# Side-chain requirements for an antibody Fv directed at an Escherichia coli DUF4754 protein

The target was a DUF4754 family protein from Escherichia coli, of which the sequence used may represent one domain. The site lay mainly on an acidic helical stretch and the adjoining loop, and the binder was an antibody Fv of 237 residues.

Target sequence: MNNHYKQLVNLLLERHSFSLAKTNGENKTAADNSLILGLSGLQRAAFCADDSEALTEINELISQMDIDGYIQPYNLAVV

Starting design: VH: EVQLLESGGGVVQPGGSLRLSCAASGFTLSRYLMNWVRQAPGRGLEWVSAIKANTDDAYYADSVKGRFTISRDNSKNTLYLQMNSLRAEDTAVYYCAKSAGSRSRKRSDSDRDYWGQGTLVTVSS VL: DIVMTQSPLSLPVTPGEPASISCRSSQSSQDGGRIQRFDWYLQKPGQSPQLLIYLVSNRASGVPDRFSGSGSGTDFTLKISRVEAEDVGVYYCMQSIQFPFTFGQGTRLEIK

This is the structural model for those sequences.
Amino acid sequence: MNNHYKQLVNLLLERHSFSLAKTNGENKTAADNSLILGLSGLQRAAFCADDSEALTEINELISQMDIDGYIQPYNLAVV
Amino acid sequence: EVQLLESGGGVVQPGGSLRLSCAASGFTLSRYLMNWVRQAPGRGLEWVSAIKANTDDAYYADSVKGRFTISRDNSKNTLYLQMNSLRAEDTAVYYCAKSAGSRSRKRSDSDRDYWGQGTLVTVSS
Amino acid sequence: DIVMTQSPLSLPVTPGEPASISCRSSQSSQDGGRIQRFDWYLQKPGQSPQLLIYLVSNRASGVPDRFSGSGSGTDFTLKISRVEAEDVGVYYCMQSIQFPFTFGQGTRLEIK
């Protein structure tokens, strides 16, 4: 998956983390739903671009959030 | 180094209760789906319970639902299994397990699974 | 609940020969577009289980490339290209598509 998708995923995760911290976790259901909606938008973008690698990885992130409840951010440190 | 250390097993009468503990080190327990898996002597693995990351959302096998309660104490980085109304069929080694990452591309060693050594629970009349 | 059915349940193998273990799920993971959260575990004698394969075909860290996983829908296979003495143990498939998670019955691999 290219770094543009990874950056967008990290921004969604950062927004999600900030939203949870702001309410001390009381808005977890709404915050989780917003994160999944954002990831579904990226999923649609990957599908429309015929980017099967990105589509697979974004589908895994959605499943990970739905089942595990946490997504590890991408490490995008410069080499 | 990642470690999971189970404790609290022992011999108990039918109808009795036990609380199992799983002390985690080398990772933040609340960031992962945590599981209890059991294995009766000479038998296969049976998933018992899980608790999702960053929440108290808990799930149970039908065989233990209503009798067992999974929980965690984030300040102690410890997972628990409260077992009530124990039956002979609950006799097993109980493992604490951290799920591996759910991604086809590995990112770090923290994406591997980890299992404790197990703690034996014997329910005998 | 998703039922996972393994075959064979007992698998005697000559060292150096290939081995294959099948697992069938009672529900397809691809129904509704879900990711195939399907794993293989090995429990060596006297040890805790360890992950071999996750998400159908991905080898866990440190797992030799003689182990491979494949499959889709309801049918999944673990293959060992050349069995070694250290591969002895019980192999389990597991689904984590939905709660409750479920294991197969196990396949005991042993040396002839």

Every structure and outcome described here came from computation, and no affinity was measured. Numbering runs sequentially along each chain, not by an antibody scheme. The prefixes H: and L: mark the binder's heavy and light chains, and residues without a prefix belong to the target.

In the starting model, CDR-H3 met Glu53, Glu60, Leu61 and Gln64, the light chain lay along the helix from Asn59 to Asp68, and CDR-H1 and CDR-H2 covered the helix end and the loop residues Gly69 and Tyr70. Each variant was made from, and compared with, the best design so far, termed the baseline.

## 1. H:R105Y

The CDR-H3 substitution H:R105Y was predicted to stabilize the complex. The arginine had formed a salt bridge with Glu53, whereas the tyrosine packed against Lys6 and Tyr74 and hydrogen-bonded to the backbone of Asn75. Nearby, H:Arg103 gained packing on Gln64 and H:Arg107 a hydrogen bond to the Pro73 backbone, although L:Arg37 lost its bond to Ser63. An aromatic ring with a polar tip probably suited this patch better than a positive charge close to Lys6. The variant became the baseline.

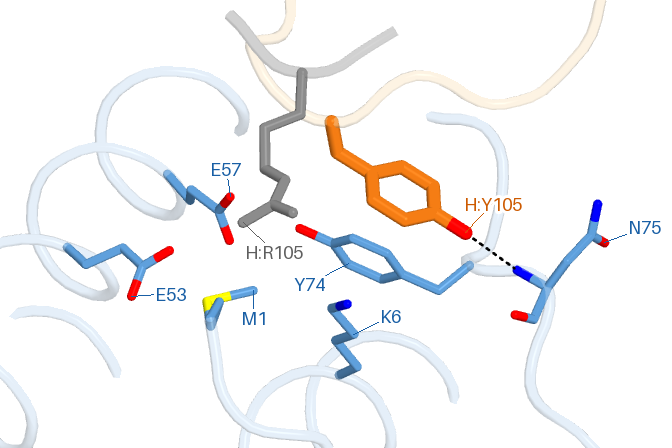
H:R105Y near Lys6, Glu53, Tyr74 and Asn75, with the old side chain in gray, the new one in orange and target residues in blue. Throughout, dashed lines are the polar contacts of just the one model drawn; the description keeps to bonds found in a majority of the models.

## 2. H:Y105L

With H:Y105L at the same position, computed binding went down sharply. No reliable pose emerged, so the leucine's contacts could not be read. Leucine is shorter than both tyrosine and arginine and lacks a polar end, which suggested that the position needed reach or hydrogen bonding as well as hydrophobic surface. The tyrosine was kept.

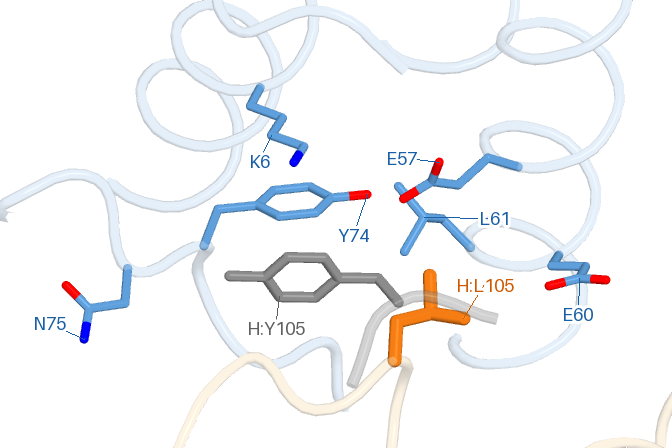
H:Y105L shown with Lys6, Leu61, Tyr74 and Asn75.

## 3. L:I35P

In CDR-L1, L:I35P was predicted to boost binding. Proline rested on Asn59, Glu60 and Ser63, just as isoleucine had, while neighboring L:Gly33 acquired a backbone hydrogen bond to Asn59. Because proline restricts the backbone, it may have held the loop in a shape that fitted the helix. The substitution was carried forward.

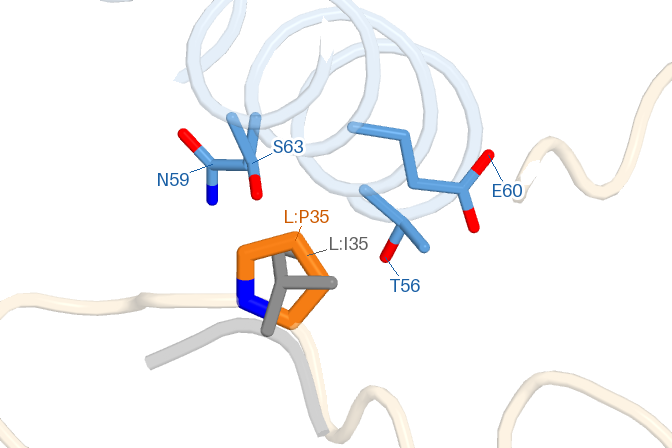
L:I35P beside Asn59, Glu60 and Ser63.

## 4. H:L33P and L:F99E

Together, H:L33P in CDR-H1 and L:F99E in CDR-L3 were predicted to destabilize the complex severely. The leucine had packed on Asp68 and the phenylalanine on Ile67, but the variant could not be placed with confidence. Proline could have distorted its loop, and glutamate would have brought a negative charge to a hydrophobic contact flanked by aspartates. The two effects could not be separated, and neither substitution was retained.

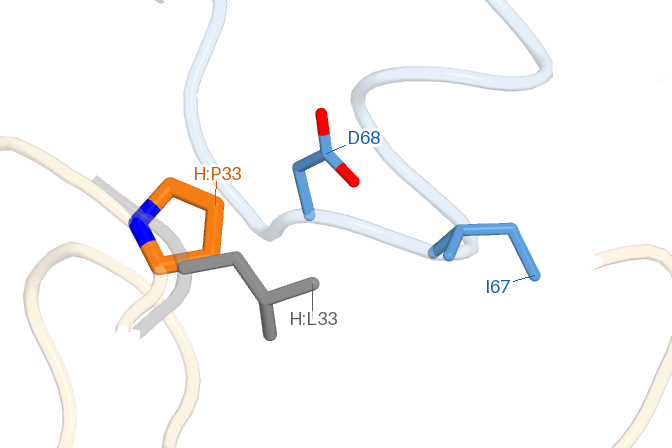
H:L33P near Ile67 and Asp68, with the variant overlaid on the earlier design's pose.

## 5. L:R34I and L:F101P

Combining L:R34I in CDR-L1 with L:F101P in CDR-L3 was predicted to diminish binding greatly. In the baseline, L:Arg34 formed a salt bridge with Asp66 and L:Phe101 lay against Ile67. The variant, which had no dependable pose, lacked both the charge and the aromatic ring, and either loss might have been responsible. It was discarded.

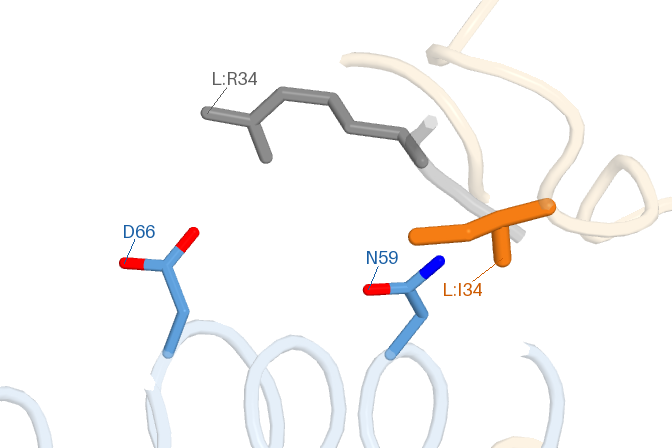
L:R34I with Asn59 and Asp66, after superposition of the variant on the earlier design's pose.

## 6. H:G101R

Computed binding went down with H:G101R in CDR-H3. The glycine had made no consistent contact with the target, and the arginine only grazed Gln64 and Gln72. These contacts did not explain the decline, though the loop may have relied on glycine's flexibility or small size. Glycine stayed.

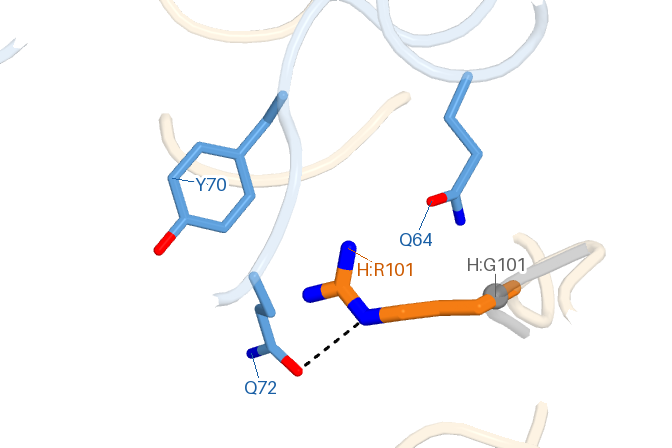
H:G101R in the vicinity of Gln64, Tyr70 and Gln72.

## 7. H:S104L

H:S104L, also in CDR-H3, was predicted to destabilize the complex to a large degree. The serine had hydrogen-bonded to Glu60 through both its backbone and its side chain, and with leucine no convincing pose was found. Exchanging a small hydroxyl group for a bulky nonpolar one probably deprived the carboxylate of a partner and crowded the loop against the helix. The baseline was unchanged.

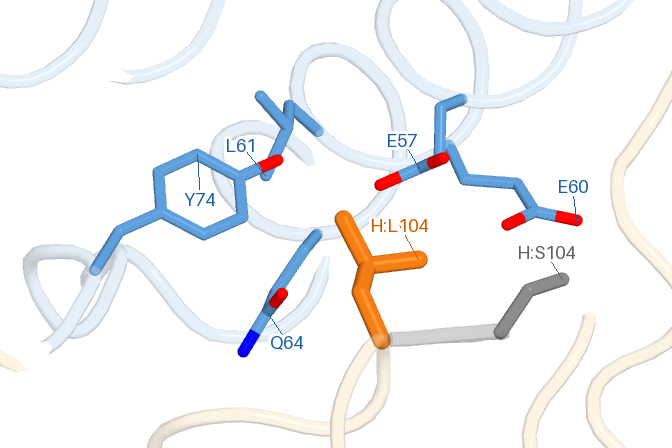
H:S104L among Glu57, Glu60, Leu61 and Gln64.

## 8. H:K52R and H:S104R

When H:K52R in CDR-H2 was paired with H:S104R, computed binding went down steeply. The lysine had hydrogen-bonded to the Asp66 backbone and packed on Ile67 and Asp68, while the serine had held Glu60. Although arginine could in principle pair with that glutamate, the variant yielded no trustworthy pose. This result alone could not assign the loss to either substitution, and both were dropped.

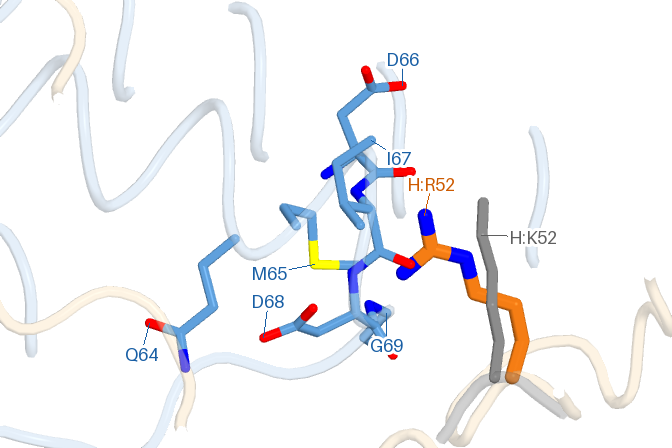
H:K52R near Asp66, Ile67 and Asp68, with the variant placed on the earlier design's pose.

## 9. H:A53R

The CDR-H2 substitution H:A53R was predicted to diminish binding drastically. Alanine had sat against Gly69 and Tyr70, close enough for its backbone to hydrogen-bond with that of Asp68. The arginine variant had no well-defined pose, plausibly because so close an approach left no room for a long side chain. Alanine was retained.

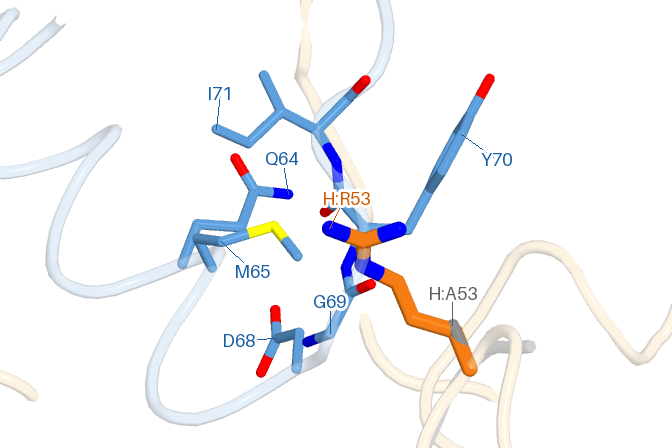
H:A53R with Asp68, Gly69 and Tyr70, the variant being overlaid on the earlier design's pose.

## 10. H:R103S

Shortening a CDR-H3 side chain through H:R103S was predicted to destabilize the complex strongly. The arginine had stretched across Leu61 and Gln64 to hydrogen-bond with the Gln72 backbone, whereas serine merely brushed Glu60 and Gln64. H:Arg107 exchanged its bond to the Pro73 backbone for bonds to Gln64 and the Gln72 backbone, but this apparently did not replace the lost packing. The variant was set aside.

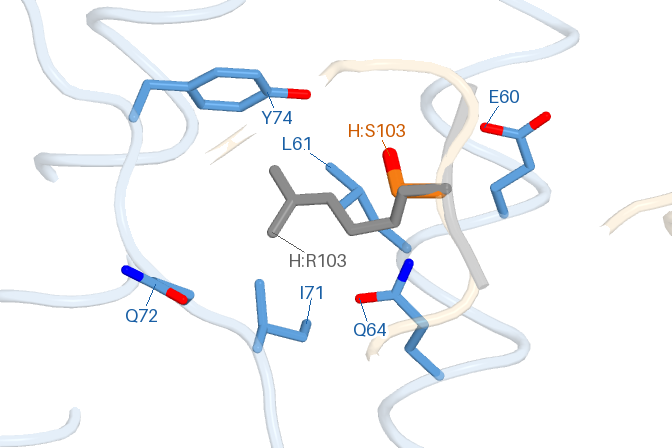
H:R103S alongside Glu60, Leu61, Gln64 and Gln72.

## 11. H:Y105L

H:Y105L was tried again, now in the presence of L:Pro35, and computed binding once more went down sharply. The tyrosine's packing on Lys6 and Tyr74 and its bond to the Asn75 backbone gave way to a model with no reliable pose. The light-chain proline thus did not appear to compensate, and tyrosine remained.

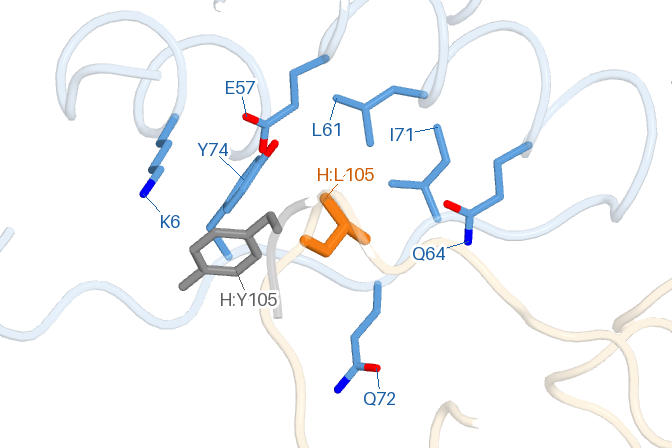
H:Y105L with Lys6, Leu61, Gln72 and Tyr74.

## 12. H:K52R

On its own, H:K52R left computed binding essentially unchanged. Arginine hydrogen-bonded to the backbones of Met65, Asp66 and Ile67, in place of lysine's bond to Asp66 and packing on Ile67 and Asp68. Either cation seemed to suit the exposed carbonyl groups at the end of a helix. By inference, the loss in variant 8 arose mainly from H:S104R, consistent with limited room at that position. The baseline kept lysine.

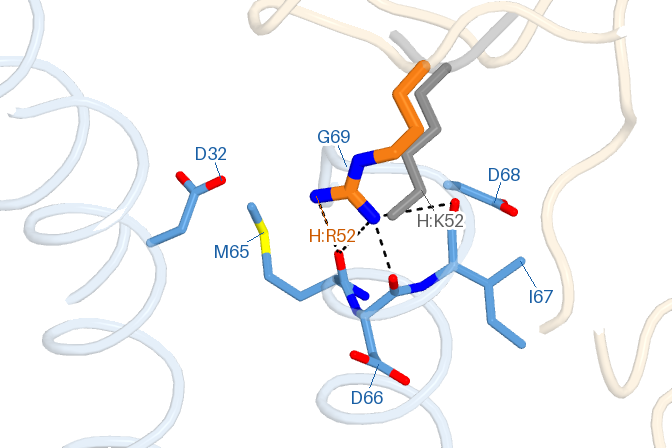
H:K52R facing Met65, Asp66, Ile67 and Asp68.

## 13. H:L33Y and H:S102G

The pair H:L33Y, in CDR-H1, and H:S102G, in CDR-H3, was predicted to diminish binding severely. The leucine had lain against Asp68, and the serine had only lightly touched Glu60 in this baseline. No credible pose was obtained. Tyrosine may have been too large, or glycine may have loosened CDR-H3, but neither was tested alone. Both were rejected.

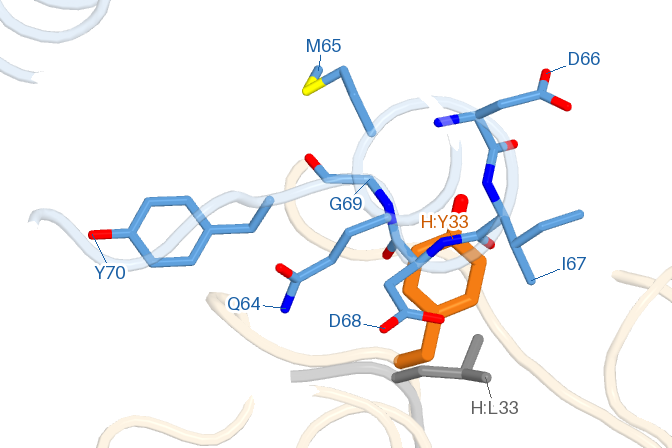
H:L33Y near Ile67, Asp68 and Gly69, with the variant superposed on the earlier design's pose.

## 14. L:F99Y

L:F99Y in CDR-L3 was predicted to have little effect on the stability of the complex. Tyrosine preserved the ring's packing on Ile67 and added a hydrogen bond to that residue's backbone, while H:Tyr32 gained one to Gln72. The new bonds may only have repaid the cost of removing water from their polar groups. Phenylalanine was kept.

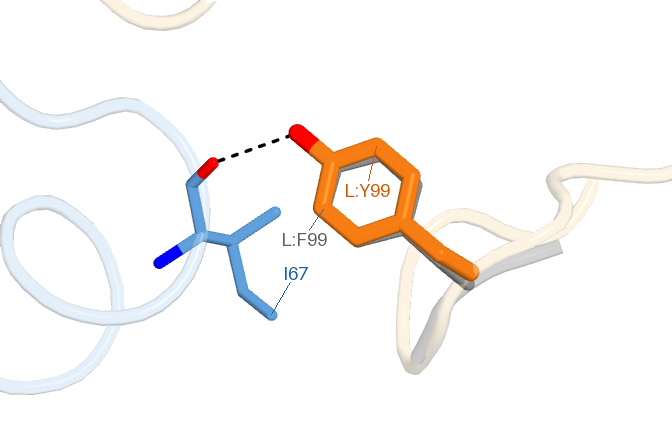
L:F99Y against Ile67.

## 15. H:T55I

Computed binding stayed about level with H:T55I in CDR-H2. Threonine and isoleucine, both branched at the beta carbon, each packed on Lys28, suggesting that the hydroxyl group contributed little to this contact. The substitution was not adopted.

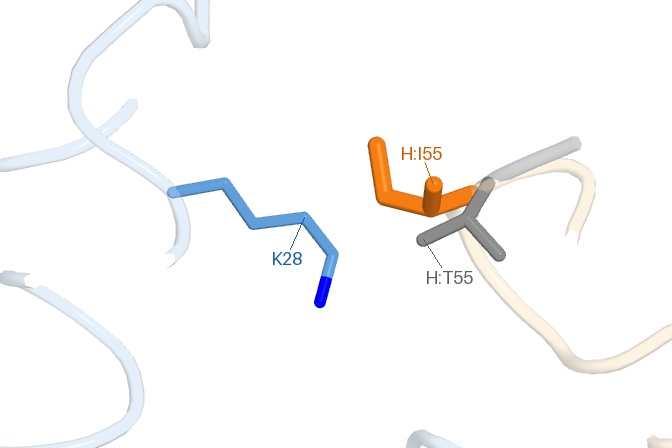
H:T55I next to Lys28.

## 16. H:T55S and L:G33S

With H:T55S in CDR-H2 and L:G33S in CDR-L1, computed binding went up. H:Ser55 made only slight contact with Lys28, on which threonine had packed, and L:Ser33 kept the backbone hydrogen bond to Asn59 that glycine had made. The contacts did not account for the gain. Serine might have steadied CDR-L1, but neither substitution was isolated, and both entered the baseline.

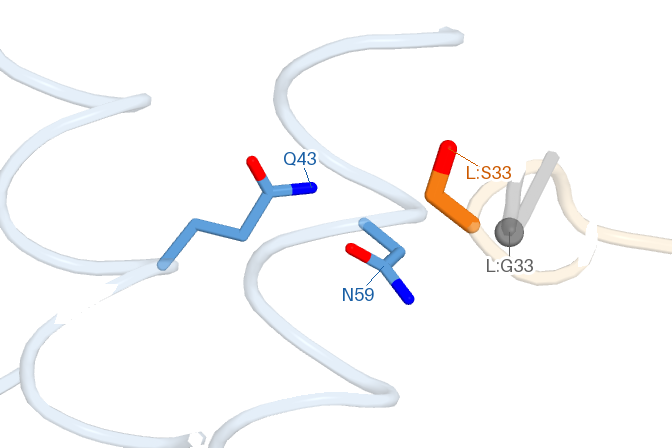
L:G33S shown with Gln43 and Asn59.

## 17. L:Q30K and L:F38L

The CDR-L1 substitutions L:Q30K and L:F38L were together predicted to leave binding much as it was. Neither position contacted the target consistently before or after, which probably explained the tolerance. H:Arg107 gained a hydrogen bond to Gln72 without evident benefit, and the baseline stood.

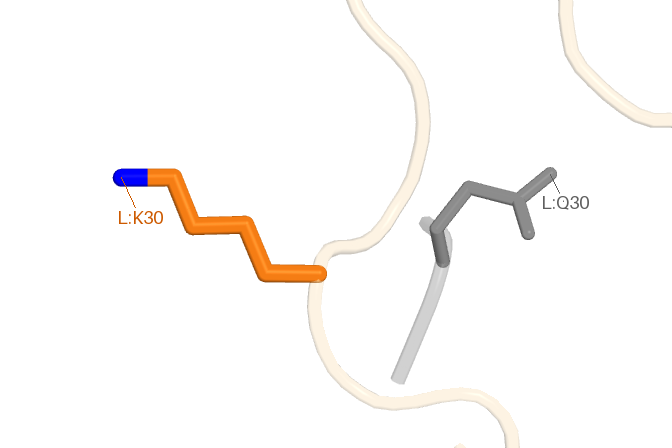
L:Q30K, with no target residue close enough to be drawn.

## The final design and the preferences of the site

The best design was variant 16, carrying H:T55S, H:R105Y, L:G33S and L:I35P. Its computed binding was far above that of the starting design, although the modelled interface was only moderately confident.

Final design: VH: EVQLLESGGGVVQPGGSLRLSCAASGFTLSRYLMNWVRQAPGRGLEWVSAIKANSDDAYYADSVKGRFTISRDNSKNTLYLQMNSLRAEDTAVYYCAKSAGSRSYKRSDSDRDYWGQGTLVTVSS VL: DIVMTQSPLSLPVTPGEPASISCRSSQSSQDGSRPQRFDWYLQKPGQSPQLLIYLVSNRASGVPDRFSGSGSGTDFTLKISRVEAEDVGVYYCMQSIQFPFTFGQGTRLEIK

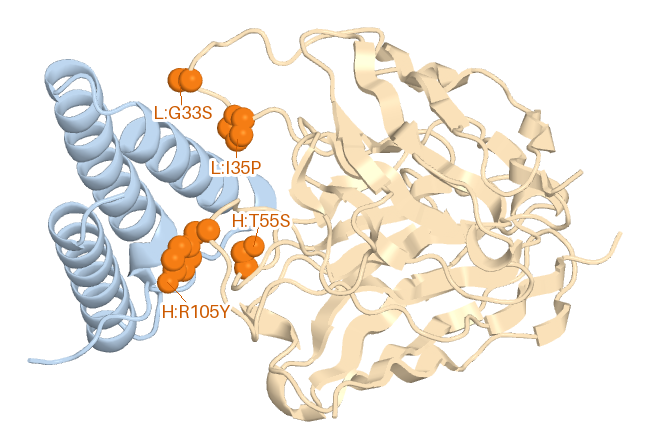
The whole final complex, with the target in pale blue, the binder in pale orange and side chains that differ from the start as orange spheres.

In CDR-H3, the predictions favored a long arginine at H:103 across Leu61 and Gln64, a small hydrogen-bonding serine at H:104 for Glu60, and tyrosine at H:105 against Lys6 and Tyr74. At the helix end, they favored a small alanine at H:53 and accepted lysine or arginine at H:52. Along the helix, they preferred proline at L:35, with serines at L:33 and H:55 supported only as a pair.

Ile67 was covered by aromatic rings at L:99, where tyrosine also served, and L:101. Asp66 and Asp68 were paired with L:Arg34 and L:Arg37, and H:Leu33 rested on Asp68. These contacts persisted in the final model, but the individual need for each was not established.

The predictions argued against bulky side chains at H:53 and H:104, arginine at H:101, serine at H:103 and leucine at H:105. Despite the acidity of the site, they rewarded close fit more than added positive charge or extra hydrogen bonds.